# Shaping a nanobody against the helical face of SpoIIID

The nanobody in this study covered a largely helical surface of SpoIIID, a bacterial transcriptional regulator of sporulation. On that surface, lysines and glutamates lay among aromatic rings, offering both charged tips for polar bonds and carbon surfaces for packing. All structures and effects on binding described here were computed predictions, not measurements.

Target sequence: MHDYIKERTIKIGKYIVETRKTVRVIAKEFGVSKSTVHKDLTERLPNINPELANQVKQILDYHKSIRHLRGGEATRKKYKQSTKKEAVNK

Starting nanobody: EVQLVESGGGVVQPGRSLRLSCAASGFSFDLYNLHWVRQAPGKGLEWIGNIDLFGSTNYNPSLKSLVTISRDDSTNTLYLQMNSLRAEDTAIYYCARGPPSDSTDIDSFDSWGKGTLVTVSS

Structure prediction before any mutation:
């Protein structure tokens, strides 16, 4: 396995654990395909760092579970974000 | 809690060099792209450049020959080396945290330092 792919796999794994973002968002942010992110997290990471892979699996399972609730959750997130709009430009 | 603290600013003479530091805490430093942005008196924000989580840099083309960005993931520190400073380089210099993408969209930066003032004066 190339060192770049191993390093990318570990960094994507740590990033999803810290941020809890979806595979779609992470793929866009890292400049790779969704299938590459999914392969890194579900196929490569378990062979590199099994403990991190278990943490990632919990987050992927969470994302899968909330697809049933997406209308209600989107509304709640929109409400919270509208109250914090002003902080970014100093 | 995410914190970014710039240091190394002050008064310097034209033609001199200066290195700014940005100390990061409260997040996994090695997972983020890090940016330098400056604001001259009475002007808008000017993106200087970034360094991604793999160590690759991009620079504002107008500043490319004058600046070098580096990071030390073992000390959670971002650096800006500035050379051949001019009066127009007088500004408040900010470090900022961005997503892993190569975006230079300042609105995508979610954490900012308070800035350090650099004054280039004879």
């Amino acid at each position: 396995m190339h060192d770049y792919i191993k390093e990318r796999t570990i960094k994507i794994g740590k990033y999803i654990v810290e941020t809890r973002k979806t595979v779609r968002v992470i793929a866009k942010e890292f400049g790779v395909s969704k299938s590459t992110v999914h392969k890194d997290l579900t196929e490569r990471l378990p062979n590199i760092n099994p403990e991190l892979a278990n943490q990632v699996k919990q987050i992927l399972d969470y994302h899968k579970s909330i697809r049933h609730l997406r209308g209600g959750e989107a509304t709640r997130k929109k409400y919270k974000q509208s109250t914090k709009k002003e902080a970014v430009n100093k | 809690e995410v914190q970014l603290v710039e240091s190394g600013g002050g008064v310097v003479q034209p033609g001199r060099s200066l290195r700014l530091s940005c100390a990061a805490s409260g997040f996994s430093f090695d997972l983020y792209n890090l940016h330098w942005v400056r604001q001259a008196p009475g002007k808008g924000l000017e993106w200087i450049g970034n360094i991604d989580l793999f160590g690759s840099t991009n620079y504002n083309p107008s500043l490319k020959s004058l600046v070098t960005i580096s990071r030390d993931d073992s000390t959670n520190t971002l650096y800006l080396q500035m050379n051949s400073l001019r009066a127009e380089d007088t500004a408040i210099y900010y470090c900022a945290r961005g997503p892993p993408s190569d975006s230079t969209d300042i609105d995508s930066f979610d954490s900012w330092g308070k800035g350090t003032l650099v004054t280039v004066s004879s």

Residues are numbered sequentially along each chain, not by an antibody scheme. In the binder's CDR1 loop, S28 hydrogen-bonded to target E18, D30 formed a salt bridge with target K11, and L31 and Y32 leaned on target Y15. In CDR2, L53 touched target K11 and F30, while F54 lay against target Y4, E7, R8 and K11. In CDR3, P99, P100 and S101 gathered around target E29. Each mutant was made from the best design so far and compared with it.

## CDR3 and its neighbouring loops

G98S, modelled against the target, gave a large predicted gain in affinity. Neither the glycine nor the serine at this CDR3 position made a lasting target contact, and nearby binder P100 lost its packing against target E29, so the contacts did not explain the gain. Serine allows fewer backbone conformations than glycine and may have steadied the loop. G98S was carried forward.

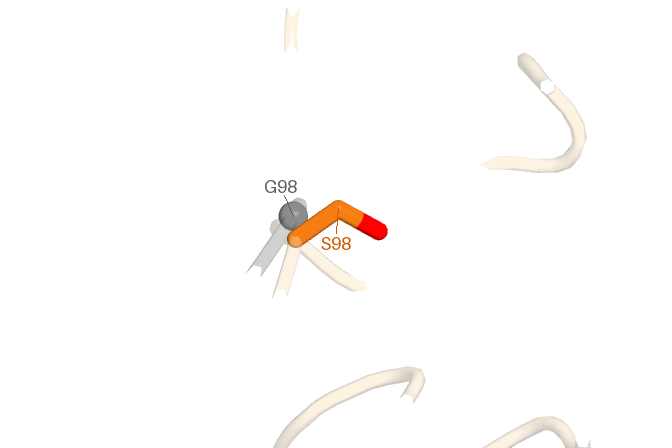
G98S, with the old residue in gray and the new one in orange; target residues, blue in the close-ups, are too distant to appear here. Only one of the repeated predictions is pictured each time, with dashes for its possible hydrogen bonds; some don't hold up in repeat predictions, and the text doesn't count them.

F54M+S101Y was a probable impairment, and a large one. Binder F54 had rested against target Y4, E7, R8 and K11, and binder S101 against target E29, but the mutant could not be placed reliably. A flexible methionine may have been a poor substitute for a flat ring, or tyrosine may have crowded CDR3. Neither change was kept.

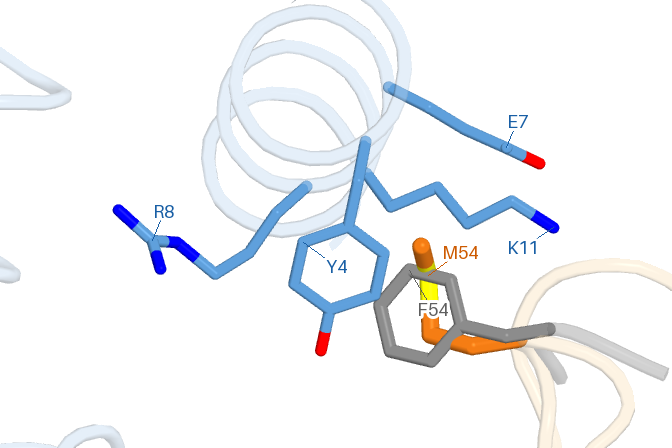
F54M beside target Y4, E7, R8 and K11.

For P99F+S101N, both in CDR3, the prediction was far worse binding. Binder P99 had only grazed target Y15 and E29, and the larger phenylalanine merely brushed these and target K21. N101 stayed against E29 and made a backbone-to-backbone hydrogen bond with it, while binder D30 gained a salt bridge to target K14. These contacts did not account for the loss, though removing a proline might have loosened the loop.

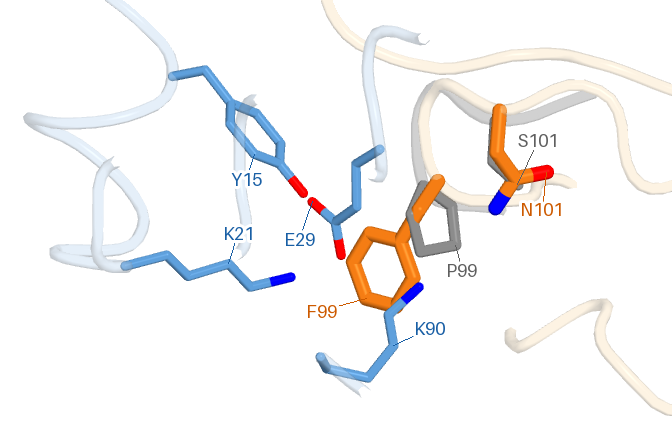
P99F+S101N with target Y15, K21, E29 and K90.

## Around target K11, Y15 and E29

In the computational screen, D30N+L31P was predicted to weaken binding greatly. In CDR1, D30 had held target K11 through a salt bridge and a backbone hydrogen bond, and L31 had covered target K11, K14, Y15 and E18. No trustworthy arrangement emerged for the mutant. Asparagine lacks the charge needed for a salt bridge, and proline restricts the backbone, so either could have been responsible.

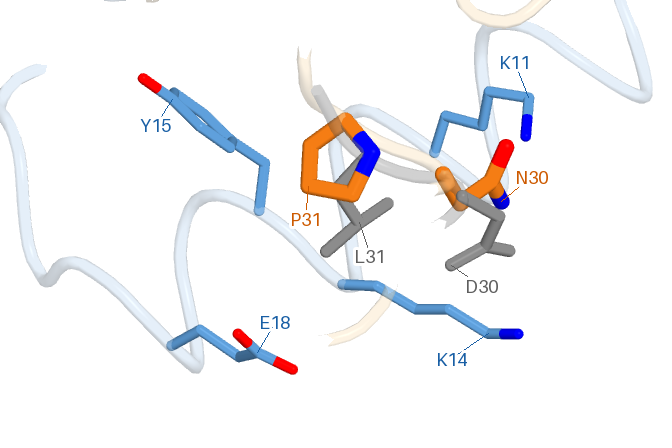
D30N+L31P laid onto the earlier design's pose, near target K11, K14, Y15 and E18.

Following F54K+S101R, predicted binding was sharply reduced. The nanobody's position became uncertain, leaving no new contacts to compare with those of binder F54 and S101. Lysine at 54 would bring a positive charge toward target R8 and K11 in place of a ring that packed against them. Arginine at 101 could in principle pair with target E29, but any such benefit did not rescue the mutant.

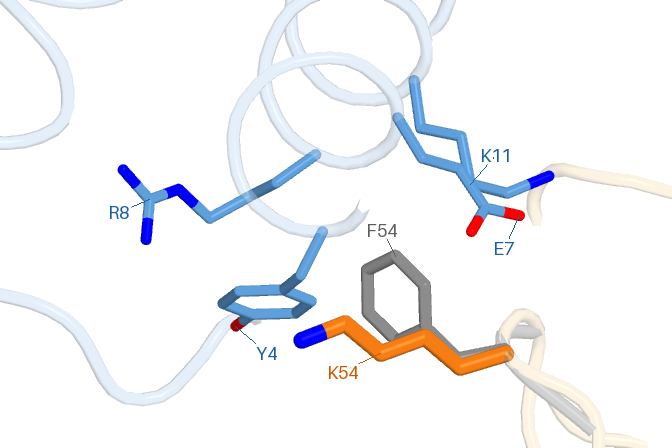
F54K superimposed on the earlier design's pose, with target Y4, E7, R8 and K11.

S28N+S101R, assessed against the target, showed a large loss in computed affinity. In CDR1, N28 still hydrogen-bonded to target E18 and also packed against it. Binder R101 lay against target E29 and bonded to its backbone, but formed no salt bridge. Meanwhile, binder D30 lost its salt bridge to target K11, a possible cause of the decline. Placing opposite charges near each other had not been enough to make them pair.

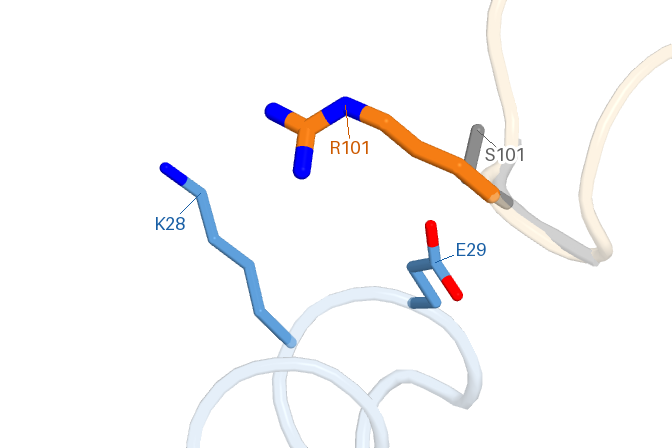
S101R next to target K28 and E29.

Y32K+S101D came out as a severe impairment in the prediction. Binder Y32 had packed against target Y15, and S101 against target E29; afterwards, no dependable binding geometry was found. Lysine removed an aromatic partner for Y15, while aspartate would put a negative charge beside a glutamate. Both were plausible costs, and this mutant could not separate them.

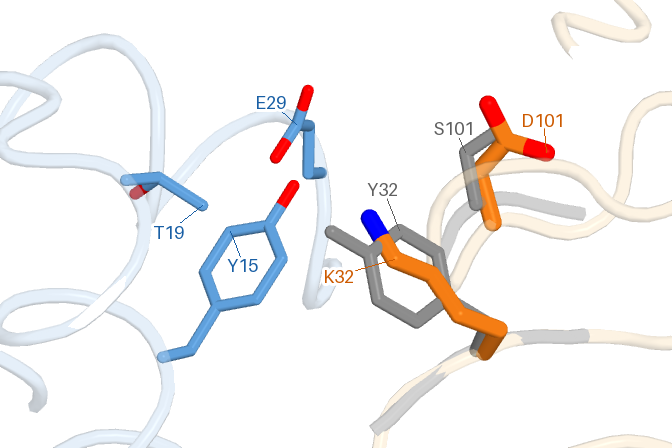
Y32K+S101D overlaid on the earlier design's pose, with target Y15, T19 and E29.

The computed verdict on F54Q+S101Y was far worse, again without a convincing placement on the target. Glutamine is polar and flexible, and probably could not reproduce the broad face that binder F54 presented to target Y4 and its neighbours. Tyrosine also demanded much more room beside target E29 than serine had. The design carrying G98S alone remained the best so far.

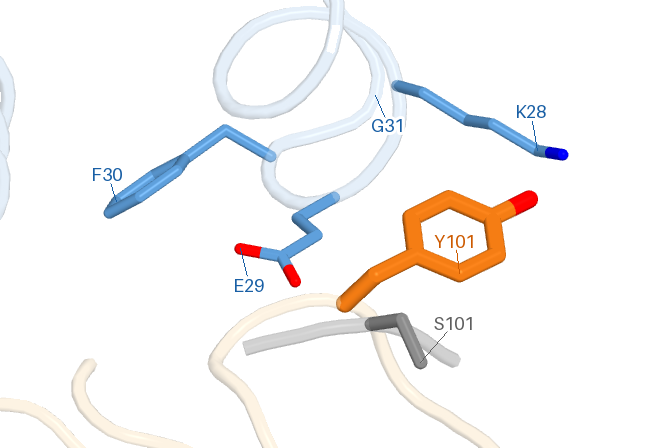
S101Y laid onto the earlier design's pose, beside target K28, E29, F30 and G31.

L31V+S101T was predicted to strengthen binding. Binder V31 kept leucine's packing against target K11, K14 and Y15 but no longer reached E18, and binder T101 only skimmed target E29, where serine had packed. Elsewhere in CDR1, S28 gained a backbone hydrogen bond to target E18, and D30 a salt bridge to target K14. The shorter valine may have let the loop settle more favorably against the helix, although threonine could also have contributed. Both changes were carried forward.

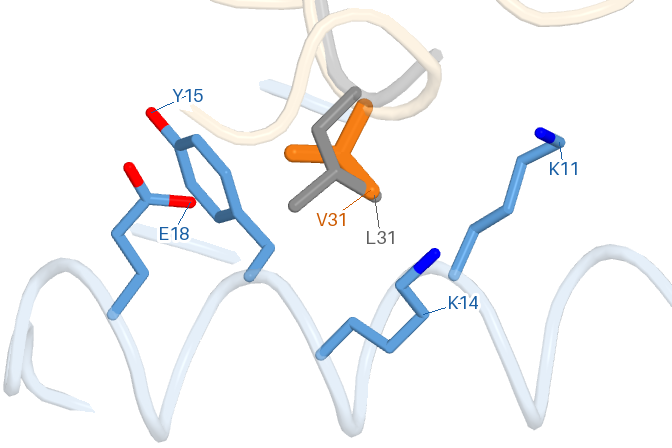
L31V among target K11, K14, Y15 and E18.

## CDR1 beside target E18

After S28F+P100L, modelled binding was greatly reduced. Binder F28 gave up serine's hydrogen bonds to target E18 and instead lay against target K14, V17, E18 and L52. In CDR3, P100 had rested on target Y15 and F30, whereas L100 met E18 and T19. The whole pose shifted: binder Y32 left target Y15 for E18, and binder L53 left target K11 and F30 for Y15. The new hydrophobic contacts apparently did not repay the loss of the earlier fit.

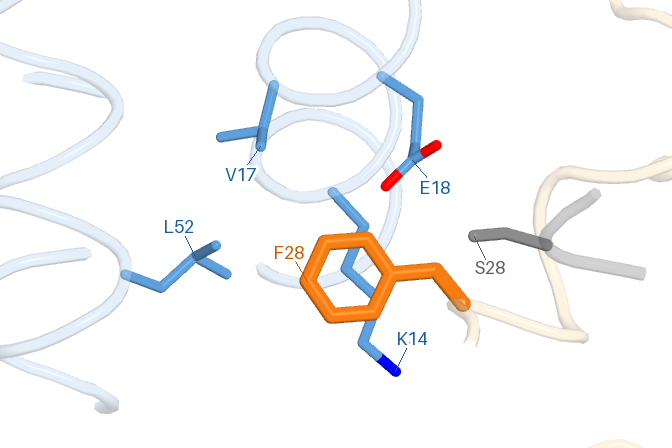
S28F with target K14, V17, E18 and L52.

F27H+S28Y, evaluated on the target, gave a predicted loss in affinity. Binder position 27 made only glancing contact with target E18, before and after. Y28 exchanged serine's hydrogen bonds to E18 for packing against target K14, V17 and E18, while binder Y32 gained packing and a hydrogen bond with E18. A ring at 28 may have been worth less than the bonds it displaced, or histidine at 27 may have disturbed the loop's internal support.

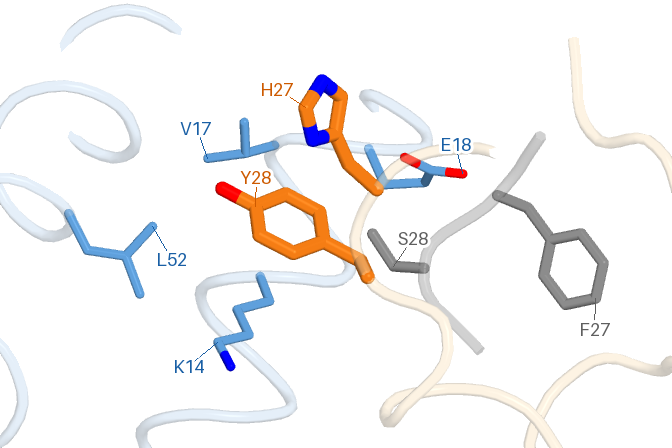
F27H+S28Y near target K14, V17, E18 and L52.

S28N+Y32M was a probable impairment of large size. The earlier design had bonded to target E18 through S28 and touched target Y15 through Y32, but the mutant's placement was too uncertain to read. Asparagine at 28 had managed a hydrogen bond to E18 before, which cast some suspicion on the loss of the ring at 32. That earlier mutant had also fared badly, however, so asparagine could not be cleared.

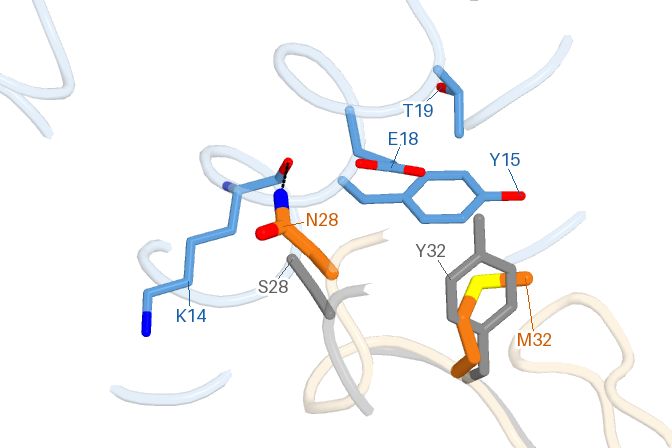
S28N+Y32M with target K14, Y15, E18 and T19.

## The surfaces around target Y4, Y15 and F30

For V31K+F54K, the predicted call was far worse. Binder V31 and F54 had both packed against target K11, with target K14 beside the valine and R8 beside the phenylalanine. With lysines in their places, no reliable complex emerged. Charge repulsion was a likely reason: the carbon stems of lysine and arginine can accept hydrophobic partners, while their tips repel other positive groups.

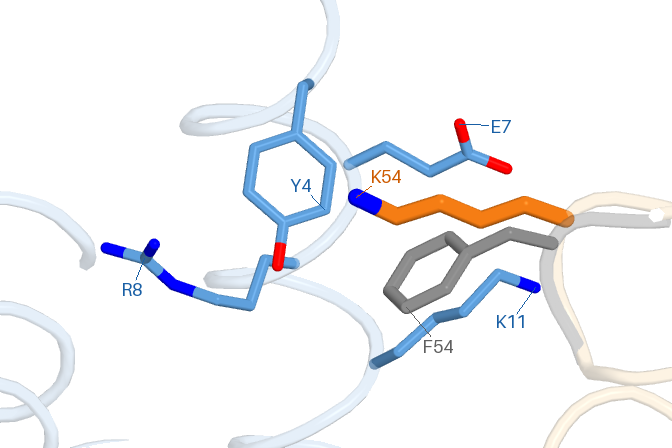
F54K placed on the earlier design's pose, facing target Y4, E7, R8 and K11.

In the screen, P100K was predicted to weaken binding severely. Binder P100 had nestled against the rings of target Y15 and F30, and the lysine mutant had no well-defined position on the target. Because this change came alone, the loss could be assigned to it. Proline packs well against aromatic faces and also stiffens a loop, and lysine probably served neither purpose.

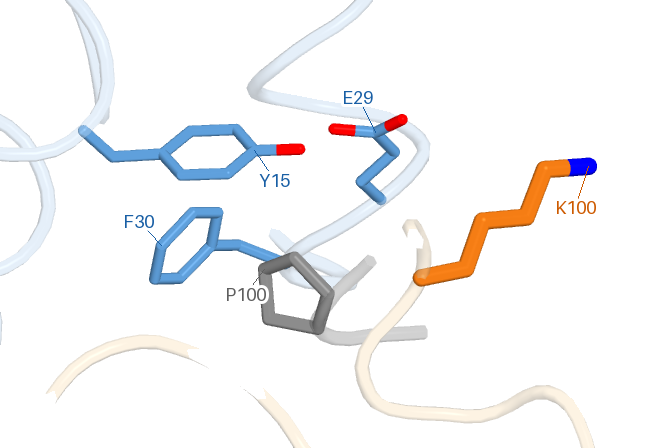
P100K overlaid on the earlier design's pose, with target Y15, E29 and F30.

Following F54L+P99D, expected binding fell steeply, and the complex could not be modelled with confidence. Leucine kept the hydrophobic character of binder F54 but lacked the flat ring that had lain beside target Y4. Aspartate replaced a CDR3 proline that had packed against target E29, potentially setting like charges together. This mutant therefore did not establish whether leucine alone would be tolerated.

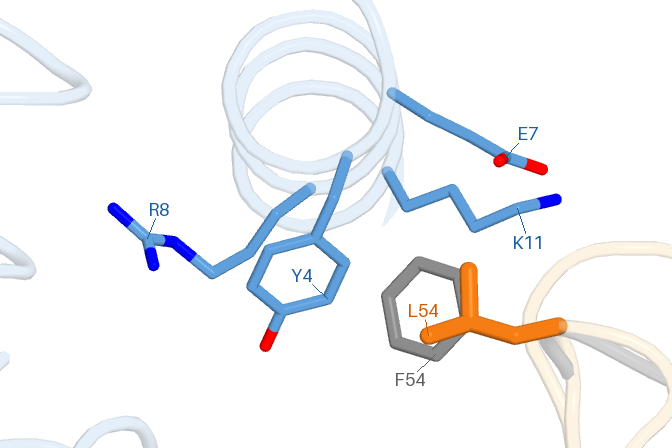
F54L superimposed on the earlier design's pose, near target Y4, E7, R8 and K11.

## CDR1 across target K14 and E18

S28T+N58K, modelled on the target, gave a predicted gain in affinity. Binder T28 preserved serine's hydrogen bonds to target E18, including the backbone one, and added packing against target K14. Binder Y32 also gained a hydrogen bond to E18. Threonine keeps a hydroxyl while adding a methyl group, which seemed to suit a spot between a glutamate and a lysine stem. Position 58 in CDR2 made no persistent target contact with either side chain, although an indirect contribution remained possible. Both changes were carried forward.

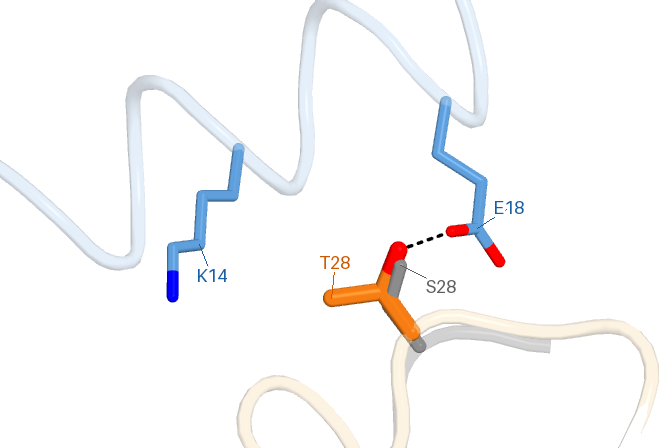
S28T beside target K14 and E18.

T28S+V31L, which restored starting residues in CDR1, was a predicted impairment. Binder S28 retained a hydrogen bond to target E18 but lost the backbone bond and the packing against target K14. L31 reached E18 again, while binder D30 lost its salt bridge to K14 and binder Y32 its hydrogen bond to E18. Since K58 and T101 stayed in place, this supported the value of T28 and V31 as a pair, without dividing the credit between them. The reversal was not kept.

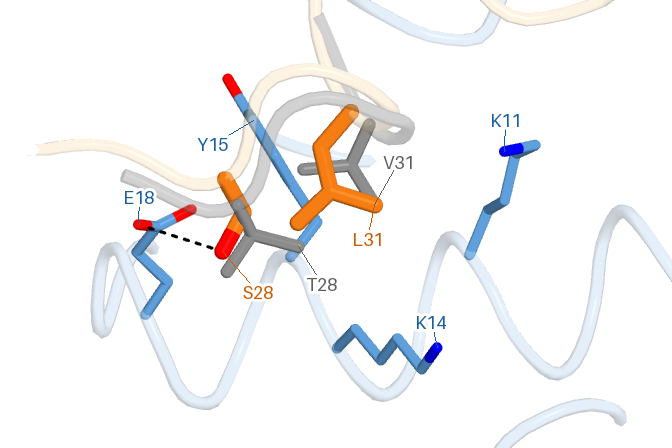
T28S+V31L with target K11, K14, Y15 and E18.

## The whole interface

The best design overall carried S28T+L31V+N58K+G98S+S101T. It was predicted to bind far better than the starting nanobody, and its interface was modelled with confidence.

Final sequence: EVQLVESGGGVVQPGRSLRLSCAASGFTFDVYNLHWVRQAPGKGLEWIGNIDLFGSTKYNPSLKSLVTISRDDSTNTLYLQMNSLRAEDTAIYYCARSPPTDSTDIDSFDSWGKGTLVTVSS

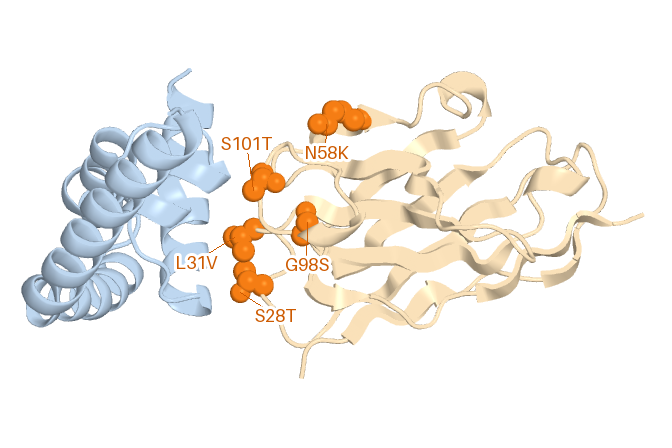
The final complex, with the target in pale blue, the binder in pale orange and the side chains that differ from the start as orange spheres.

Along target K11, K14, Y15 and E18, the predictions favored a compact CDR1. That meant a small hydroxyl-bearing residue at binder 28 to bond with E18, an acid at 30 to pair with K11 and K14, a short hydrophobic side chain at 31, and tyrosine at 32 to meet Y15 and E18. In CDR2, the favored design kept hydrophobic L53 against target K11 and F30, and aromatic F54 against target Y4, E7, R8 and K11. Every mutant that replaced F54 fared far worse, though each carried another change too.

In CDR3, the predictions favored serine over glycine at 98, proline at 100 against target Y15 and F30, and proline at 99 with a small, neutral residue at 101 beside target E29. Only positions 98 and 100 were tested alone, so the other preferences were less certain.

The predictions argued against lysine at binder 31, 32, 54 or 100, acids facing target E29, and bulky side chains at 28 or 101. New contacts appeared in several poorer mutants and were no guarantee of progress. What the predictions favored on this surface was modest changes in size and shape that preserved the aromatic packing and the polar bonds to target K11 and E18.